A phenylalanine was the residue to watch in this story. It sat on a helix of the target, a DUF1330 domain-containing protein from Steroidobacteraceae, and all three binding loops of the starting nanobody touched it. Every structure and every effect described here came from a structure prediction model, and none has been tested by experiment.

Target sequence: MTAYVVIIRNKTVEPKHFEKYFQLAPLAPAQKASFVAKNSEFEVLEGPPAETAVILSFPSMEDARAWYRSDEYQAAVAHRLKAADYRTLLIDGQINLPGA
Starting nanobody: QVQLVESGGGSVQAGGSLRLSCAASGSTLSDYLMAWFRQAPGKGREGVAVIGGSKPKDDAVKGRFTISQDNAKNTLYLQMNSLKPEDTAMYYCAAGDLGGPFLGLLNEESYDYWGQGTQVTVSS

Here is the predicted structure of the unmutated complex.
Amino acid sequence: MTAYVVIIRNKTVEPKHFEKYFQLAPLAPAQKASFVAKNSEFEVLEGPPAETAVILSFPSMEDARAWYRSDEYQAAVAHRLKAADYRTLLIDGQINLPGA
Amino acid sequence: QVQLVESGGGSVQAGGSLRLSCAASGSTLSDYLMAWFRQAPGKGREGVAVIGGSKPKDDAVKGRFTISQDNAKNTLYLQMNSLKPEDTAMYYCAAGDLGGPFLGLLNEESYDYWGQGTQVTVSS
């Protein structure tokens, strides 16, 4: 079942750390990951302000976890988290239907 | 919010050199993930080189092309050497969120703003 990763940047605090994040990022696309929403205008309807919002998709929760927990991603994201405050959610796209 | 305008394209014989320029306005280039892409007729866009902050990261054409930027002029460059007929394409400057999630720095979907392109034609 498709899984979604929602990434919200609440506030940039030390943007100098984005350079190292870039340096550790891969050139080739991550396998099976896709952008669902990016570059889109968005609006905060409730809650605190945010600077950006992005939605990624993966074929499964397991694929998304493997991506997030990989040594390569974790080394890079440590620098992104120094640069800005983020809220990141992993969401199972399955609608839980009764009777199975 | 950033506007990008490429220049420096043209016709050149195989083995020649060109330098492409991408003038940016509305925002400072050093705040962005920046890249050059190219598209030959009938093909998809192909990432050529990428730079973030002050350091380039890739040369998809095996050391023949060099990306750089001049922050004082707010301009991105692509130095293209040892040109071959297969380098014939429309070349695009692109800007993306340096703090966004990267699903590959040579993936066109990582980039938000695009120039109109400049044509490079390499004759044999």

Residues are numbered sequentially along each chain, not by an antibody scheme. The phenylalanine was the target's F22. The binder met it with L33 from CDR1, V50 and K57 from CDR2, and L98, F102 and L105 from CDR3. Elsewhere in CDR3, D97 paired with the target's R9, D112 paired with K38, and L103 sat among A30, A33, S34, F35 and L56. This starting nanobody was the first reference.

The first mutant was L105K/L106I/D112E, all in CDR3. L105 had packed against F22, A25, P26 and L27, and L106 against L27, both with backbone hydrogen bonds to the target. D112 had held a salt bridge with K38 and a hydrogen bond to N39. The mutant ranked far worse, and the reference stood. K105 and I106 lost their steady contacts, while E112 kept N39 but not the salt bridge. A charged lysine probably fitted poorly where leucine had met mostly nonpolar residues.

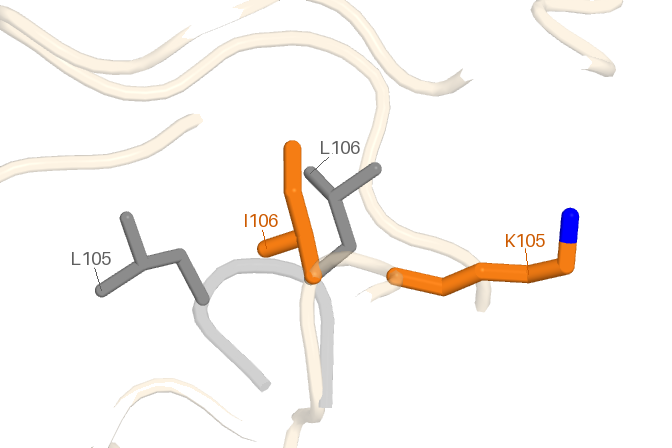
L105K and L106I, with the old binder laid onto the new pose, old side chains gray and new ones orange; no target residue, which would be blue, is close enough to be drawn. In every panel, a dashed line is a polar contact in that particular model; a bond that most other predictions lack is treated as absent in the text.

Next came S54V/L98S/G104A. S54 in CDR2 had only neared E19, L98 had packed on F18 and F22, and G104 had skirted the loop from P26 to P29. Computed binding went down sharply, so the reference was kept. The model settled on no trustworthy placement, leaving no contacts to interpret. Swapping a greasy leucine for a small, polar serine beside two phenylalanines was a plausible cause, though not an isolated one.

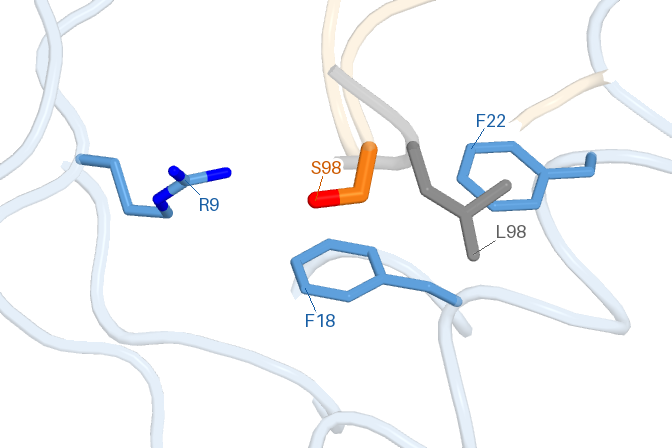
L98S, with the target's R9, F18 and F22.

The N107D/Y111R mutant changed two more CDR3 positions. N107 had rested on P29, and Y111 had sat near K38. It underperformed the reference in silico by a wide margin and was dropped. Again the predicted pose was too uncertain to read. R111 would have brought a positive charge towards the positive K38, which may have hurt.

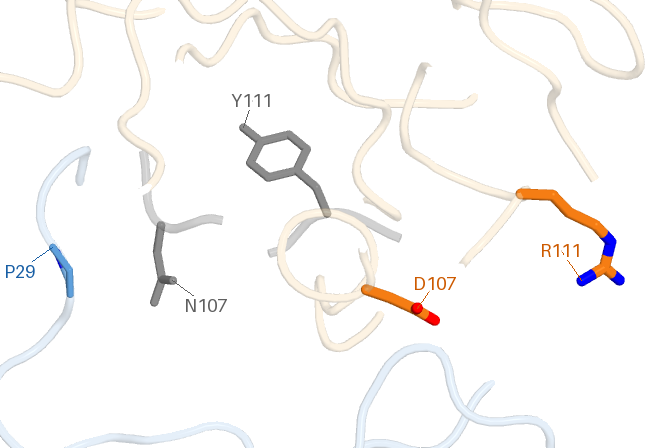
N107D and Y111R, laid onto the earlier design's pose, with the target's P29.

G99T/L103A/L106I followed. G99 had made a backbone hydrogen bond to Y86, L103 had filled the patch of A30, A33, S34, F35 and L56, and L106 had held L27. The mutant ranked far worse, leaving the reference unchanged. Its pose, too, was unreliable. Alanine is much smaller than leucine, so lost packing at 103 was a likely contributor.

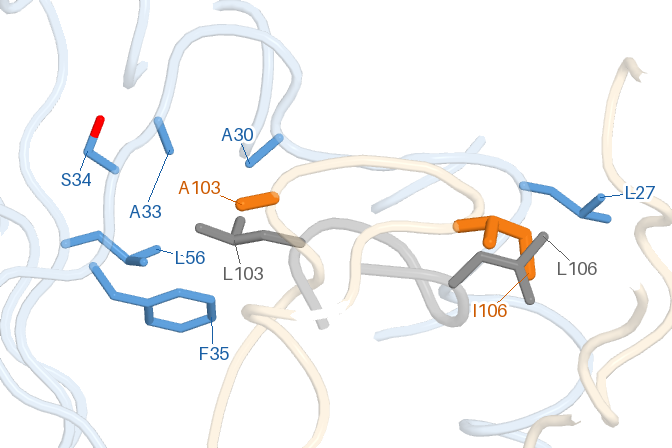
L103A and L106I, with the target's L27, A30, A33, S34, F35 and L56.

K57F/L103M/G104M joined a CDR2 substitution to two in CDR3. The side chain of K57 had hydrogen-bonded to the backbone of F22, Q23 and A25 while also packing on F22 and L27. L103 had its patch, and G104 had lain close to P26 through P29. Computed binding dropped far below the reference, which remained in place. F57 and M104 found no steady partner, M103 kept only A33 and L56, and L105 lost some of its hold. Phenylalanine could not replace the hydrogen bonds of the lysine side chain, a probable part of the loss.

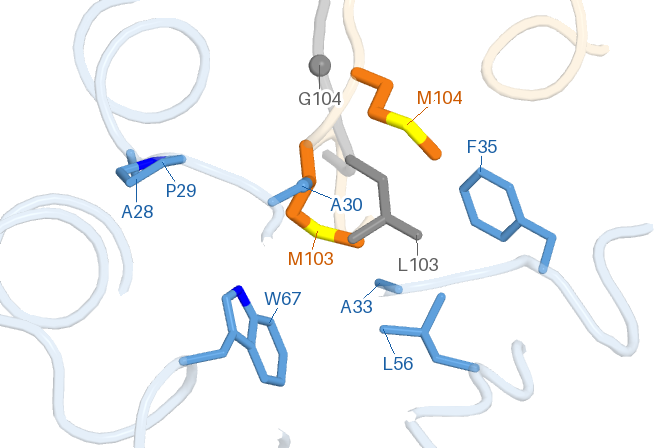
L103M and G104M, with the target's A28, P29, A30, A33, F35, L56 and W67.

G52A/D58N touched only CDR2. G52 had sat near E19 and F22, and D58 near L27, neither with a firm contact. The mutant ranked level with the reference and was not carried forward. A52 now packed on F22 and L103 reached W67, but L98 let go of F22 and D112 of N39. Gains and losses may simply have offset each other.

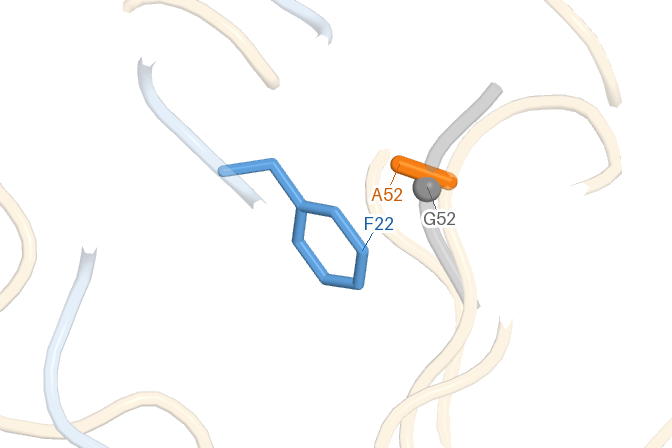
G52A, with the target's F22.

L33V/P101I/S110T spanned CDR1 and CDR3. L33 had packed on F22, P101 on I7, V54 and L56, and S110 had been near F35 and K38. This mutant outperformed the reference in silico and became the new reference. V33 kept F22, while I101 touched I7, F35, V54 and R80. T110 gained a backbone hydrogen bond to K38, and L103 reached W67. Isoleucine's greasy side chain probably suited the largely nonpolar patch, but the three substitutions were never separated.

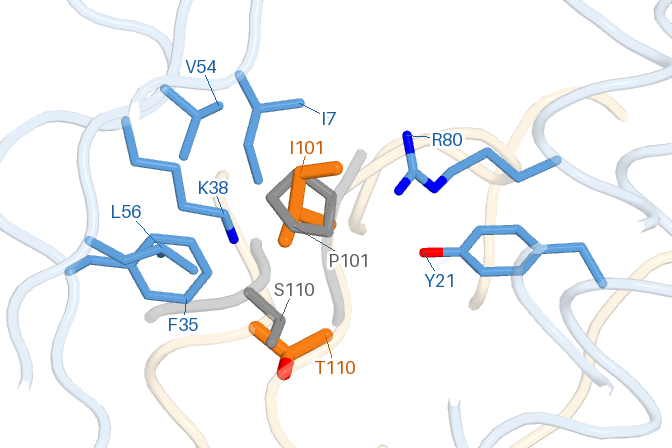
P101I and S110T, with the target's I7, Y21, F35, K38, V54, L56 and R80.

On that background came M34H/F102Y. M34, in CDR1, had no steady target contact. F102 had packed on Y21, F22 and A25, with a backbone hydrogen bond to Y21. The mutant ranked better and took over as the reference. H34 still touched nothing steadily, and Y102 kept every contact of F102. In CDR2, K55 gained a backbone hydrogen bond to Q23, and K57 packed on Q23. The contacts did not show which substitution helped; tyrosine kept the aromatic ring and added a polar group.

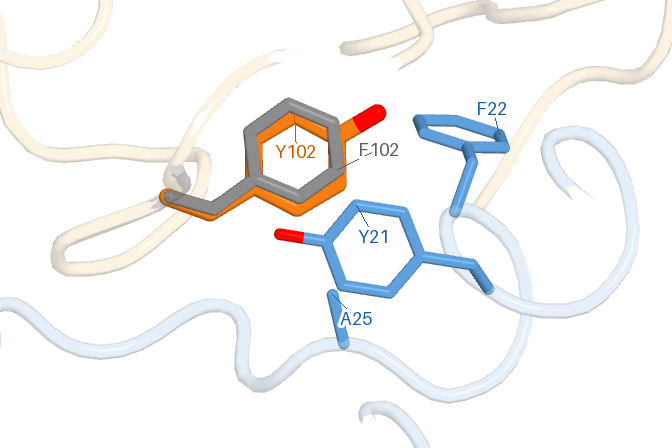
F102Y, with the target's Y21, F22 and A25.

G52K/G100L/L106I was tried next. G52 had been near F22 and Q23, G100 had made a backbone hydrogen bond to Y21, and L106 had packed on L27 and bonded to it through the backbone. Computed binding went down, and the reference held. Yet K52 formed a salt bridge with E19, and I106 kept L27 while adding A28 and P29. L100 moved onto K38 and T52, and I101 lost I7 and V54. Leucine's bulk at the former glycine may have disturbed its neighbors.

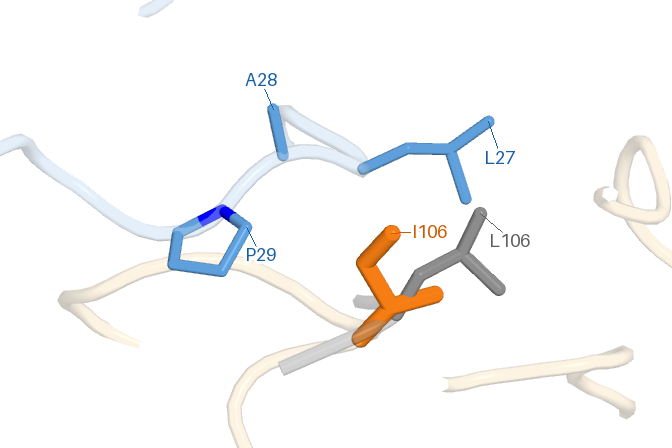
L106I, with the target's L27, A28 and P29.

K55P/D58G/G96V followed. K55 had its backbone hydrogen bond to Q23, D58 lay near L27, and G96, at the start of CDR3, had no steady target contact. The mutant ranked about even with the reference, which stayed. P55 lost the hydrogen bond, G58 and V96 made no firm contact, and L98 gained E19. Nothing here touched the target strongly, which fitted the small effect.

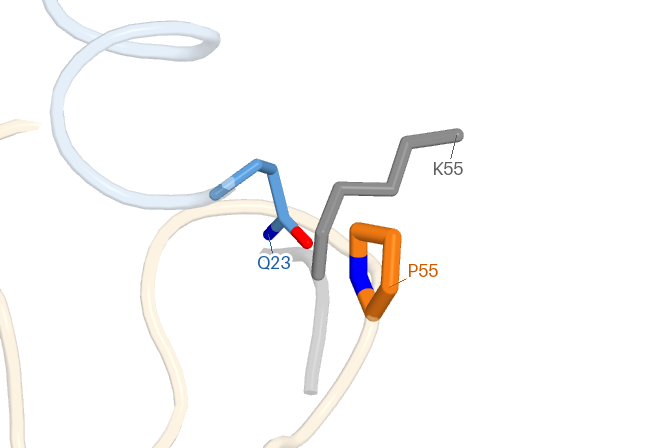
K55P, with the target's Q23.

G96V returned in G96V/D97E/Y111F. G96 still had no steady contact, D97 now only neared R9, and Y111 neared K38. This mutant outranked the reference and replaced it. E97 made a salt bridge with R9, F111 a backbone hydrogen bond to K38, and Y113 a hydrogen bond to N39. L98 also added E19, while D112 exchanged its hydrogen bond to N39 for packing. Glutamate's extra length probably helped it meet R9, though the credit was shared among three substitutions.

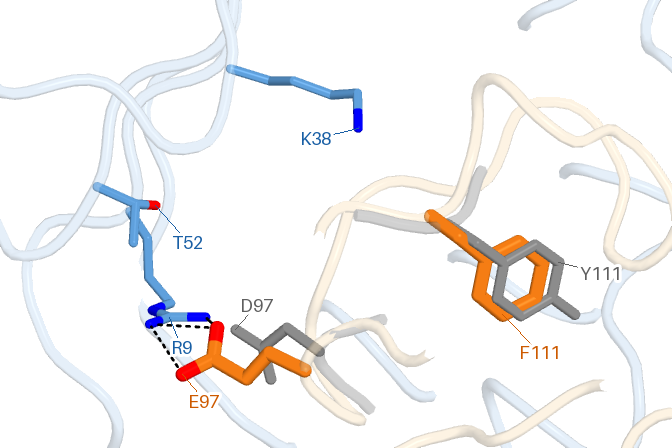
D97E and Y111F, with the target's R9, K38 and T52.

The K55T/L105W/T110H mutant came next. K55 had been near F22 and Q23, L105 had packed on F22, A25 and L27 with backbone hydrogen bonds to P26 and L27, and T110 had been near F35 and K38. It ranked far worse, and the reference survived. W105 touched only P26, and K57 lost its hold on F22. H110 did gain F35 and a backbone hydrogen bond to K38. Tryptophan was probably too large for leucine's place.

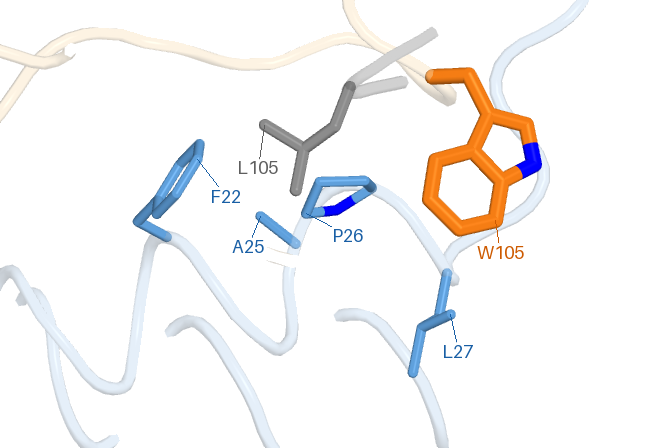
L105W, with the target's F22, A25, P26 and L27.

In Y102F/T110R, Y102 had packed on Y21, F22 and A25, and T110 had sat by F35 and K38. Computed binding fell far below the reference, so neither substitution was kept. F102 held Y21 and A25 but lost F22. R110 packed on F35, while I101 lost that residue and Y113 lost N39. A large, positive arginine near K38 was a likely burden.

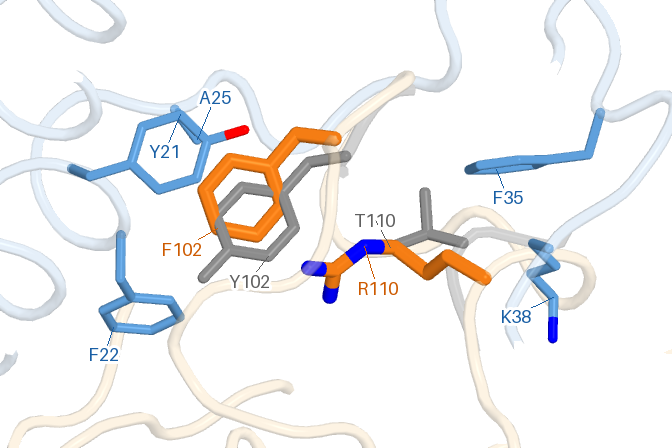
Y102F and T110R, with the target's Y21, F22, A25, F35 and K38.

Y102V/E109F revisited the tyrosine. Y102 had the same three partners, and E109 had packed on F35 with a backbone hydrogen bond to K38. The mutant underperformed badly in silico, and the reference remained. V102 lost F22, F109 kept F35 but not the bond to K38, and L98 lost F18 and E19. Valine lacks an aromatic ring, a plausible reason for the weaker hold at 102.

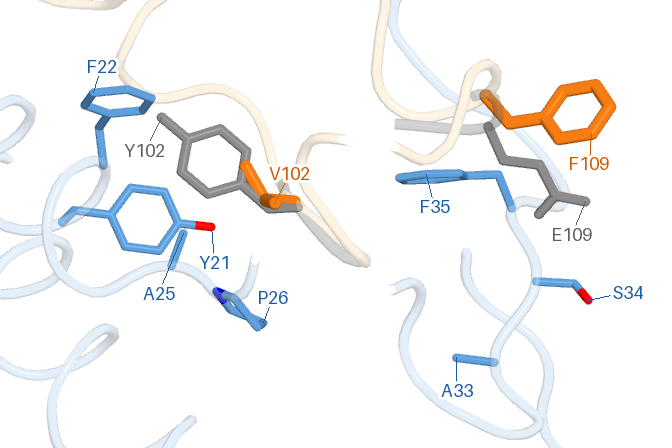
Y102V and E109F, with the target's Y21, F22, A25, P26, A33, S34 and F35.

I51D/N107Y/T110I mixed CDR2 and CDR3. I51 had been near F22, N107 had packed on P29, and T110 had sat by F35 and K38. The mutant ranked far worse and was set aside. The whole pose shifted: D51 had no steady contact, Y107 came only near F22, I110 packed on P26, and V50 and K57 lost F22. Placing a charged aspartate near F22 probably did not help.

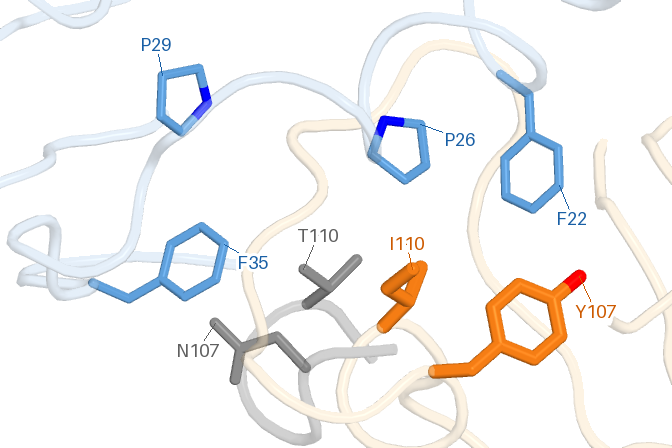
N107Y and T110I, with the target's F22, P26, P29 and F35.

G99D/N107P/E109D stayed within CDR3. G99 had made a backbone hydrogen bond to R9, N107 had packed on P29, and E109 had held F35 and K38. Computed binding went down, though less steeply, and the reference was retained. D99 added a salt bridge with R9, but E97 lost its own. P107 kept P29, while D109 kept K38 and lost F35. The new acid seemed to duplicate a charge pairing already present.

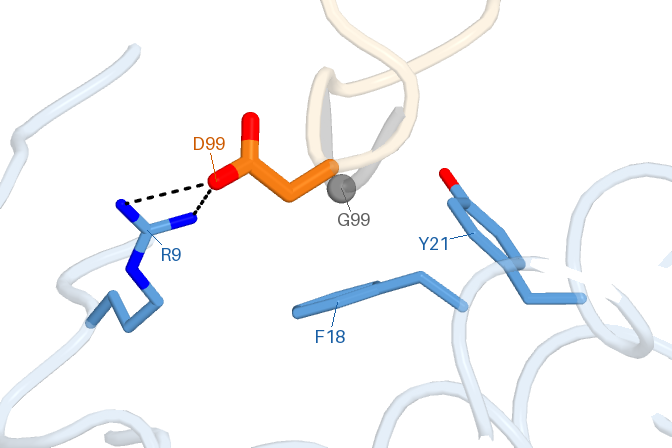
G99D, with the target's R9, F18 and Y21.

The last mutant was G52N/L106F/T110K. G52 had been near F22 and Q23, L106 had held L27 through packing and backbone bonds, and T110 had neared F35 and K38. It ranked far worse, and the reference was unchanged. F106 lost steady contact, N52 only neared E19, and K110 swung to F22, A25 and P26 as V50 and K57 lost F22. Bulkier side chains at 106 and 110 probably did not fit the original arrangement.

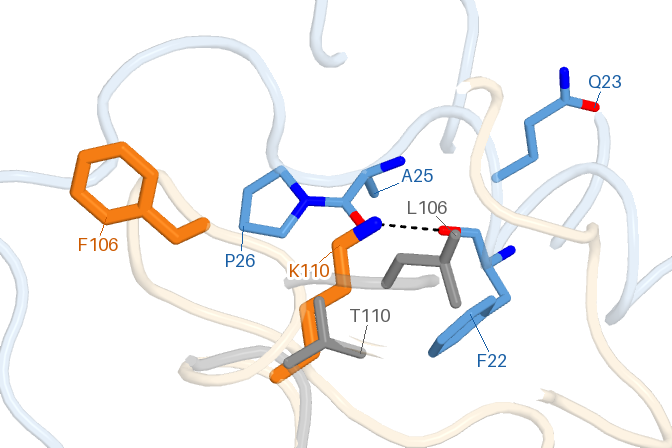
L106F and T110K, with the old binder laid onto the new pose and the target's F22, Q23, A25 and P26.

The best design overall was therefore the G96V/D97E/Y111F mutant, which also carried L33V, P101I, S110T, M34H and F102Y. It ranked far better than the starting nanobody, with a confidently predicted interface.

Final nanobody: QVQLVESGGGSVQAGGSLRLSCAASGSTLSDYVHAWFRQAPGKGREGVAVIGGSKPKDDAVKGRFTISQDNAKNTLYLQMNSLKPEDTAMYYCAAVELGGIYLGLLNEETFDYWGQGTQVTVSS

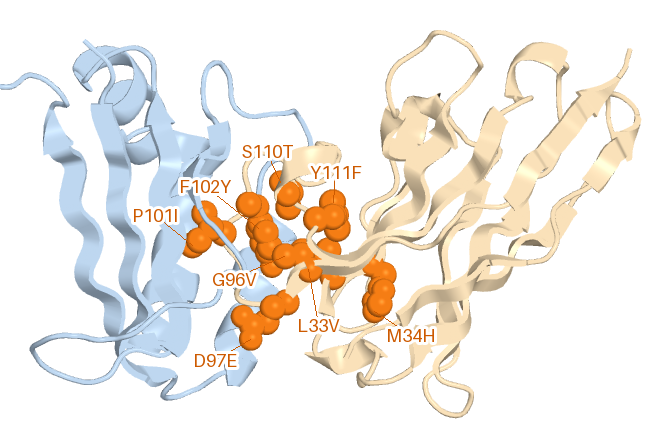
The whole final complex, with the target pale blue, the binder pale orange and the side chains that differ from the start as orange spheres.

What, then, did this target want? The predictions favored a greasy surface around F22, with V33, V50, L98 and L105 against it and an aromatic residue at 102. Tyrosine there was in the better design each time it was compared, though always alongside another change. Leucine was favored at 103, 105 and 106; every replacement tried came in a worse-ranked mutant, even when I106 kept its contacts. I101 suited the patch of I7, F35, V54 and R80.

Polar contacts mattered at the edges. The predictions favored K57 for the backbone around F22, E97 for R9, and D112 for K38. Position 110 seemed to want something small: threonine was carried forward, while histidine, arginine, isoleucine and lysine all appeared in far worse mutants. N107 and E109 were also best left alone, as were the glycines at 99 and 100. CDR2 positions 52, 55 and 58 tolerated some changes, but not all.

The things to avoid were charge or excess bulk at the leucines, and extra positive charge near K38. Since every mutant combined substitutions, these remain leanings of the model, not proven rules for single residues.